The target is cell division protein DivIVA from Aeromicrobium: MTTVPTPLFSMVRWREGYKAEEVDVFLAEVQRALAGRLPDHALAERIRSAVFTPVRLRPGYDMQQVDDHLDELHLLASQGHPRT

The starting binder is an antibody Fv: VH: EVQLLESGGGLVQPGGSLRLSCAASGFTLSDYAMSWVRQAPGKGLEWVSSIFPGDDATYYADSVKGRFTISRDNSKNTLYLQMNSLRAEDTAVYYCARFNINDDDPRIDAVVWGQGTTVTVSS VL: QAVLTQPASLSASPGASASLTCTLRSGLRVRYYYIYWYQQKPGSPPQYLLRYLNDSVKQQGSGVPSRFSGSKDASANAGILLISGLQSEDEADYYCMILNDNGMVFGGGTKLTVL

A model of the two together, with the target as the first chain:
Amino acid sequence: MTTVPTPLFSMVRWREGYKAEEVDVFLAEVQRALAGRLPDHALAERIRSAVFTPVRLRPGYDMQQVDDHLDELHLLASQGHPRT
Amino acid sequence: EVQLLESGGGLVQPGGSLRLSCAASGFTLSDYAMSWVRQAPGKGLEWVSSIFPGDDATYYADSVKGRFTISRDNSKNTLYLQMNSLRAEDTAVYYCARFNINDDDPRIDAVVWGQGTTVTVSS
Amino acid sequence: QAVLTQPASLSASPGASASLTCTLRSGLRVRYYYIYWYQQKPGSPPQYLLRYLNDSVKQQGSGVPSRFSGSKDASANAGILLISGLQSEDEADYYCMILNDNGMVFGGGTKLTVL
């Protein structure tokens, strides 16, 4: 079974994005926890409730790309290995 | 007190040049994203140009690229807009605006506007 | 298609509420944009009112009365400026703005008439 790799998020500079260091720290914690036994409903709740600081007019991660990746990780934490 | 005071507007012929100034007081101009926004008579607001803090990256609306140059002089705490090859459609009130990039102090407004300076391009 | 669409005019009675919309074009999702709002009275510069991302991440401008508030309607893909308890001095032009990928974009503005 392969883990869900962290994508290379696009940097946004004009519009609001997520503070990259907060996202990086959180995803490192999630990836570590995903190596454990799945499903893990406590981990799924942590992913669902994650909050990151917005930044603007300076580099940050694309919010939609981060949120889409968190949805994938939430599914994995909630249900374990994707079927088929 | 935070203030932005524009100057340098006037009447100019098509093809002419003007330099607008925006004198900033009550804050360090280089800590903020600074913008020029214009408003043609009876029309809405139109973004013209911005300069970012840190790397001083500059950005321009397509309508002014190659003709206008935004810059700043940190020793004078002053933002500039050099306008060349002026056209009738550049006729507008030009506003300087300060954009806060730091959310940590809620007492600092996200945007502060200047008073405007009028540019008229007419033969 | 305009990036931001605002109705050109809106009328409301004193003491009532006005709901000013700022609709993002197809392909932009209002959830991911701070919506900035400005008021402009004739002969005056614009004034910053507020910006709104969500109920947890927003800012009221200095000196802006609490009867001005921001929200969003996700189904309409729109930012909303709500003005409650309308007063005669609220008669003005109102602009929305976003920061997009390559610049600053204003809506066309709404002229609010209080009568």

The site consists of two target loop segments, Arg13 to Glu16 and Pro54 to Arg58, and a helical patch of Met63, Gln64 and Asp67. Trp14 and Leu57 offer nonpolar surface amid charged neighbours. Binder residues are marked VH or VL, unmarked residues belong to the target, and numbering runs sequentially along each chain. Every structure and binding outcome here is computed, not measured.

What happens with phenylalanine in place of VL Tyr33, in CDR-L1?

Prediction: The mutation is predicted to be harmless. Either ring rests against Arg15, which suggests that the hydroxyl adds little. The starting design remains the current lead.

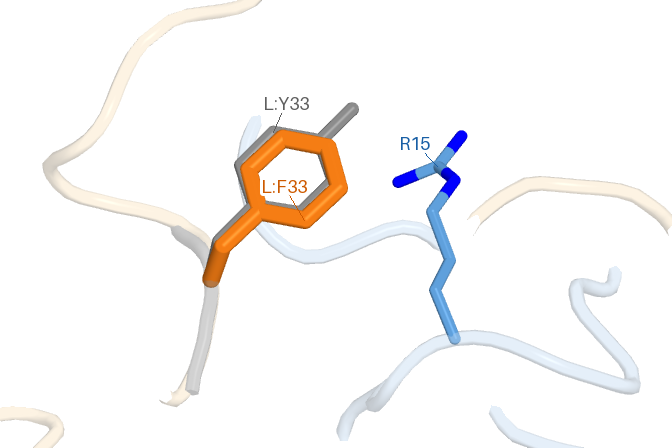
Phenylalanine in place of VL Tyr33 near Arg15, with the old side chain gray, the new one orange and the target blue. In every panel, a dashed line is a polar contact in that particular model; a bond that most other predictions lack is treated as absent in the text.

How does glutamine fare in place of VH Asp55, in CDR-H2?

Prediction: Binding is predicted to stay about the same, and the mutation is not kept. The salt bridge to Arg13 disappears, as do the hydrogen bond from VL Tyr36 to Glu16 and the contact of VL Leu99 with Arg15. The charge pair may be worth little, as is common where water competes for both partners.

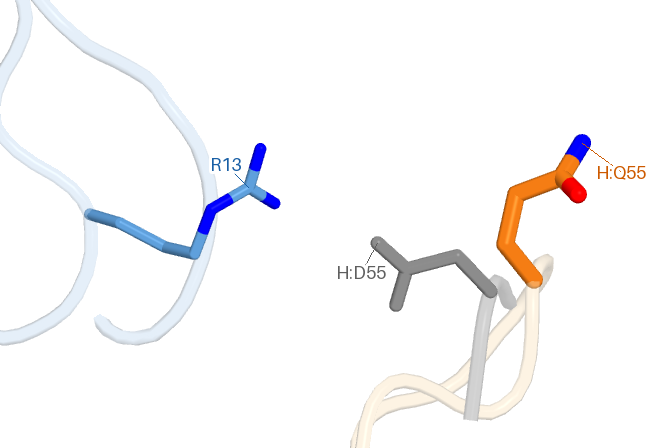
Glutamine in place of VH Asp55, shown with target Arg13.

What about alanine in place of VH Tyr59 (CDR-H2), together with lysine in place of VH Phe99 (CDR-H3)?

Prediction: This mutant is predicted to bind worse. In the current lead, the tyrosine lies against Trp14 and hydrogen-bonds to Arg13, while the phenylalanine touches Leu57. The mutant cannot be placed reliably on the target, so its contacts are unknown. Losing aromatic surface or bringing a charge near Leu57 could each be responsible.

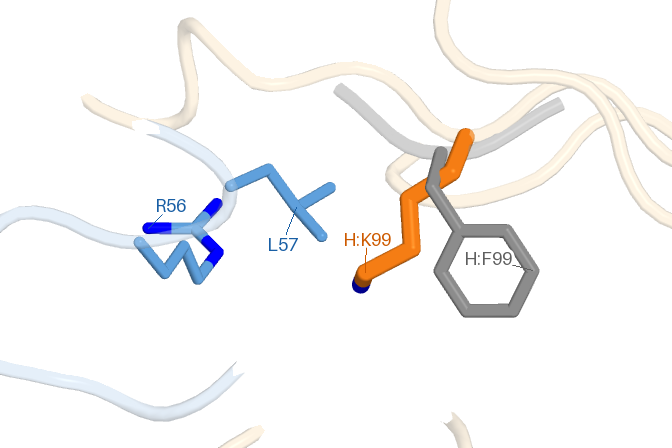
Lysine in place of VH Phe99, shown with target Arg56 and Leu57.

What follows from valine in place of VH Ala33 (CDR-H1) and glycine in place of VL Asn100 (CDR-L3)?

Prediction: The mutant is predicted to bind far better and becomes the current lead. Valine meets Leu57 as alanine does, and glycine preserves the backbone-to-backbone hydrogen bond with Arg15. Elsewhere, VH Ile101 reaches Arg58, VL Leu53 reaches Pro54, and VL Tyr34 gains a backbone hydrogen bond with Glu16, although VL Tyr36 loses its bond to that residue. Valine may fill the space beside Leu57 more fully, and glycine may let its loop settle, but their effects cannot be separated.

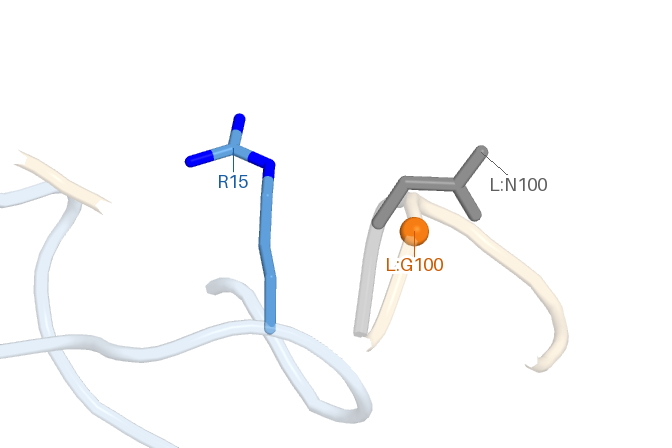
Glycine in place of VL Asn100, shown with target Arg15.

How does the interface respond to isoleucine in place of VL Leu99, in CDR-L3?

Prediction: The mutation is predicted to be harmful. Leucine spans both target loops, touching Trp14, Arg15, Arg56 and Leu57, whereas isoleucine misses Arg56. The side chains are equal in size, so branching closer to the backbone probably fits this space less well.

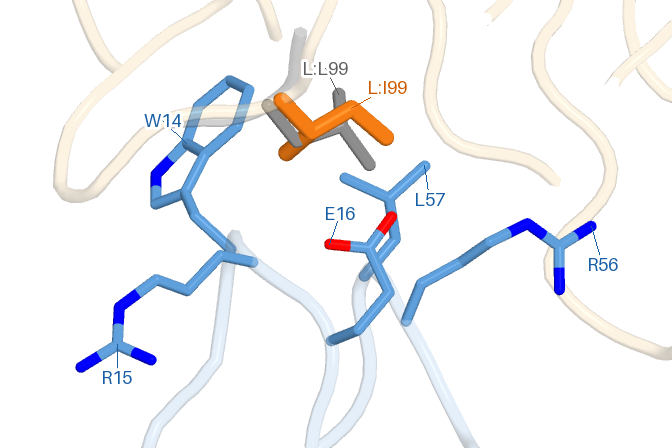
Isoleucine in place of VL Leu99, shown with target Trp14, Arg15, Glu16, Arg56 and Leu57.

What comes of aspartate in place of VH Ala57 (CDR-H2), with asparagine in place of VL Arg31 (CDR-L1)?

Prediction: Together they are predicted to be harmless, and the current lead stands. Aspartate forms a salt bridge with Arg13, which alanine only grazes, while asparagine gives up the arginine's salt bridge to Asp67. The gain and loss may cancel, or neither may matter much.

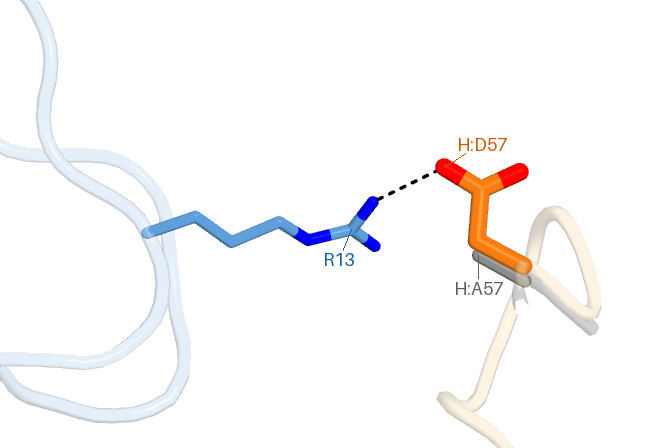
Aspartate in place of VH Ala57, shown with target Arg13.

What does leucine do in place of VH Phe52, in CDR-H2?

Prediction: This mutant is predicted to bind far worse. Phenylalanine lies against Arg13, Trp14 and Leu57, but leucine retains only Trp14. VH Ile101 also loses Arg58, and VL Leu99 loses Arg15. The broad, flat ring seems to brace both target loops in a way leucine cannot.

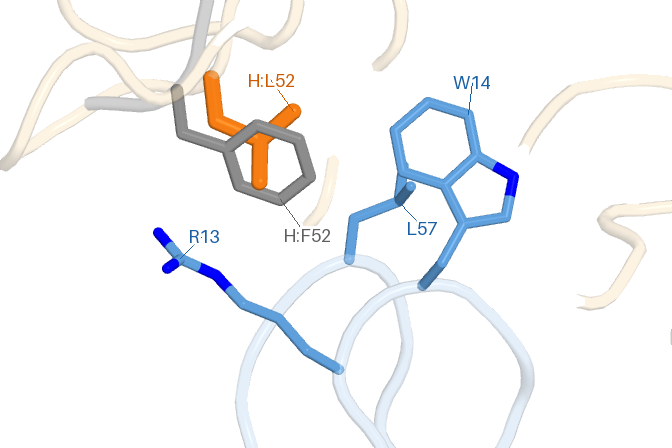
Leucine in place of VH Phe52, shown with target Arg13, Trp14 and Leu57.

And glutamine in place of VL Tyr32, in CDR-L1?

Prediction: Binding is predicted to be worse. Tyrosine covers Met63 and Gln64 on the helical patch and hydrogen-bonds to Asp67. Glutamine offers only a hydrogen bond to Gln64, and VL Leu99 slips away from Arg15. A flexible polar side chain apparently cannot replace the ring and its hydroxyl.

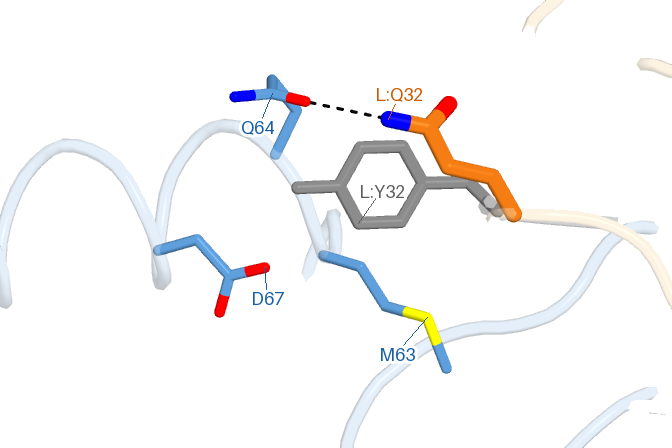
Glutamine in place of VL Tyr32, shown with target Met63, Gln64 and Asp67.

What is the effect of tryptophan in place of VH Tyr59?

Prediction: It is predicted to be harmful. Both rings sit against Trp14, so the contacts do not explain the result. The bulkier indole may simply fit less comfortably.

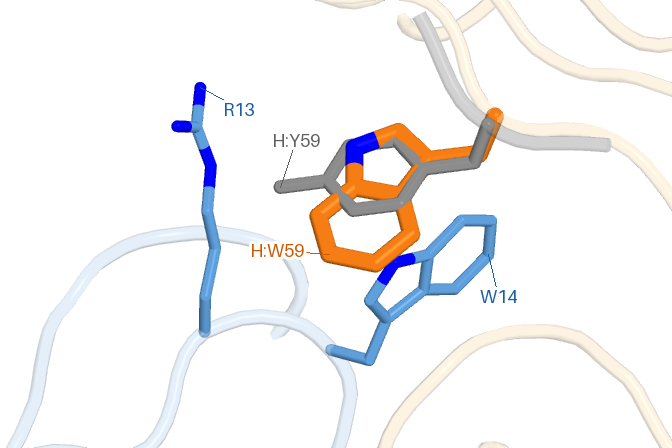
Tryptophan in place of VH Tyr59, shown with target Arg13 and Trp14.

How does histidine fare in place of VL Tyr33?

Prediction: The mutation is predicted to be helpful and joins the current lead. Histidine abandons the tyrosine's contact with Arg15 and merely brushes Glu16, while VL Tyr36 loses its hydrogen bond to Arg56. These changes do not account for the gain, though they suggest that a ring against Arg15 is dispensable here.

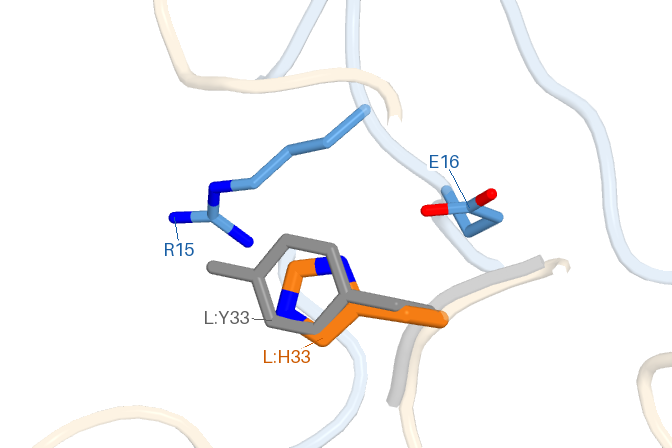
Histidine in place of VL Tyr33, shown with target Arg15 and Glu16.

What happens next door, with asparagine in place of VL Tyr34?

Prediction: This mutant is predicted to bind better and takes over as the current lead. Asparagine still touches Glu16 and keeps the backbone hydrogen bond, while adding a side-chain hydrogen bond to it. The tyrosine's contact with Arg56 goes, but VL Tyr36 regains its bond to that arginine and VL Arg51 now rests against it. The small amide plausibly suits the carboxylate of Glu16 while leaving Arg56 room to settle.

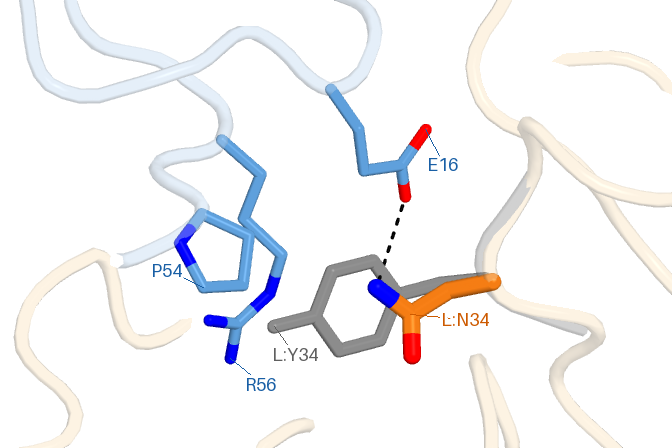
Asparagine in place of VL Tyr34, shown with target Glu16, Pro54 and Arg56.

What about tyrosine in place of VH Phe52, combined with leucine in place of VL Tyr36 (CDR-L1)?

Prediction: The pair is predicted to be harmful. The new tyrosine keeps Trp14 and Leu57, reaches Arg13 and adds a hydrogen bond to Trp14. Leucine, lacking a hydroxyl, loses the bond to Arg56 and makes no lasting contact. That loss may outweigh the gains, although neither mutation is tested alone.

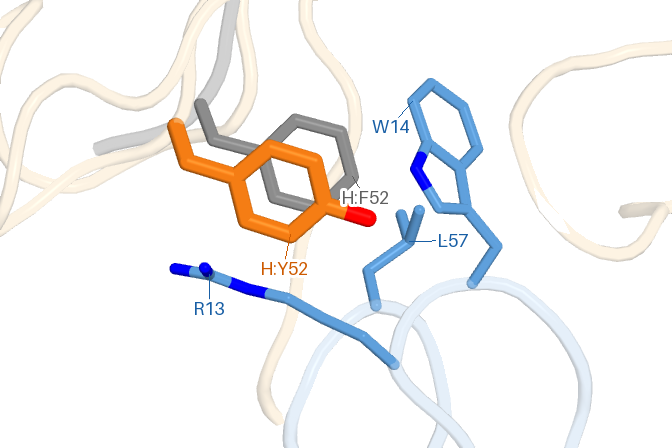
Tyrosine in place of VH Phe52, shown with target Arg13, Trp14 and Leu57.

What does valine do in place of VH Phe52?

Prediction: The mutant is predicted to bind worse. Where phenylalanine presses against Trp14 and Leu57, valine only skims them and Arg13. VH Trp47 loses Trp14 and VH Ile101 loses Arg58, though VL His33 picks up Arg15. As with leucine, a smaller aliphatic side chain seems unable to fill the ring's space.

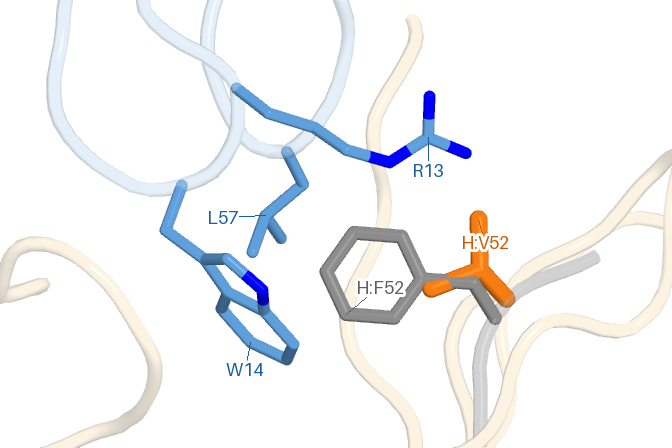
Valine in place of VH Phe52, shown with target Arg13, Trp14 and Leu57.

What follows from tyrosine in place of VL Asn34 and glutamate in place of VL Met104 (CDR-L3)?

Prediction: Together these are predicted to be harmful. Tyrosine touches Arg56 again, but the side-chain hydrogen bond to Glu16 is lost, as is the contact of VL Arg51 with Arg56. Undoing the earlier gain probably explains at least part of the decline. Glutamate touches Trp14 as methionine does, and its charge beside that ring may add a cost.

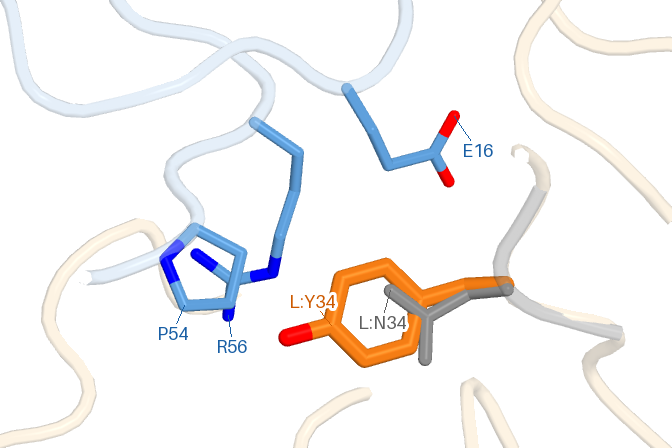
Tyrosine in place of VL Asn34, shown with target Glu16, Pro54 and Arg56.

How does the binder fare with serine in place of both VL Arg29 and VL Tyr36, in CDR-L1?

Prediction: It is predicted to bind far worse. The arginine makes only glancing contact with Gln64, the tyrosine hydrogen-bonds to Arg56, and neither serine stays in touch with the target. Losing the tyrosine is the likelier cause, though this is not isolated. Its bulk may matter too, since the VL His33 mutant improves even without that hydrogen bond.

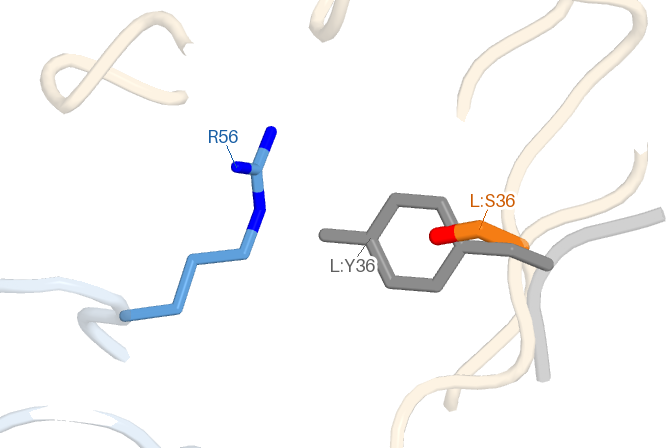
Serine in place of VL Tyr36, shown with target Arg56.

The best design of the series carries VH Val33, VL His33, VL Asn34 and VL Gly100. Its interface is modelled with confidence, and it is predicted to bind far better than the start.

Its sequence is: VH: EVQLLESGGGLVQPGGSLRLSCAASGFTLSDYVMSWVRQAPGKGLEWVSSIFPGDDATYYADSVKGRFTISRDNSKNTLYLQMNSLRAEDTAVYYCARFNINDDDPRIDAVVWGQGTTVTVSS VL: QAVLTQPASLSASPGASASLTCTLRSGLRVRYHNIYWYQQKPGSPPQYLLRYLNDSVKQQGSGVPSRFSGSKDASANAGILLISGLQSEDEADYYCMILGDNGMVFGGGTKLTVL

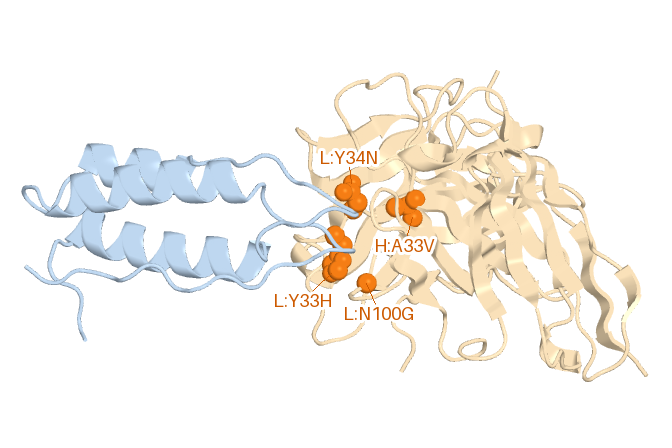
The whole final complex, with DivIVA pale blue, the binder pale orange and the side chains that differ from the start as orange spheres.

The predictions favor a closely fitted, largely nonpolar surface around Trp14 and Leu57, with phenylalanine at VH 52, tyrosine at VH 59 and leucine at VL 99. VH Phe99 and VL Met104 complete that surface, though neither is varied alone, and VH Val33 and VL Gly100 are favored as a pair.

Around this core, they favor tyrosine at VL 32 against the helix, histidine at VL 33, a small hydrogen-bonding amide at VL 34 for Glu16, and probably tyrosine at VL 36 for Arg56. Salt bridges to Arg13 and Asp67 appear negotiable, while those from VH Asp103 to Arg56 and VL Asp101 to Arg15 are present but untested. The changes to avoid are smaller aliphatic side chains at VH 52, altered branching at VL 99, a larger ring at VH 59, glutamine at VL 32 and, more tentatively, new charges against Trp14 or Leu57.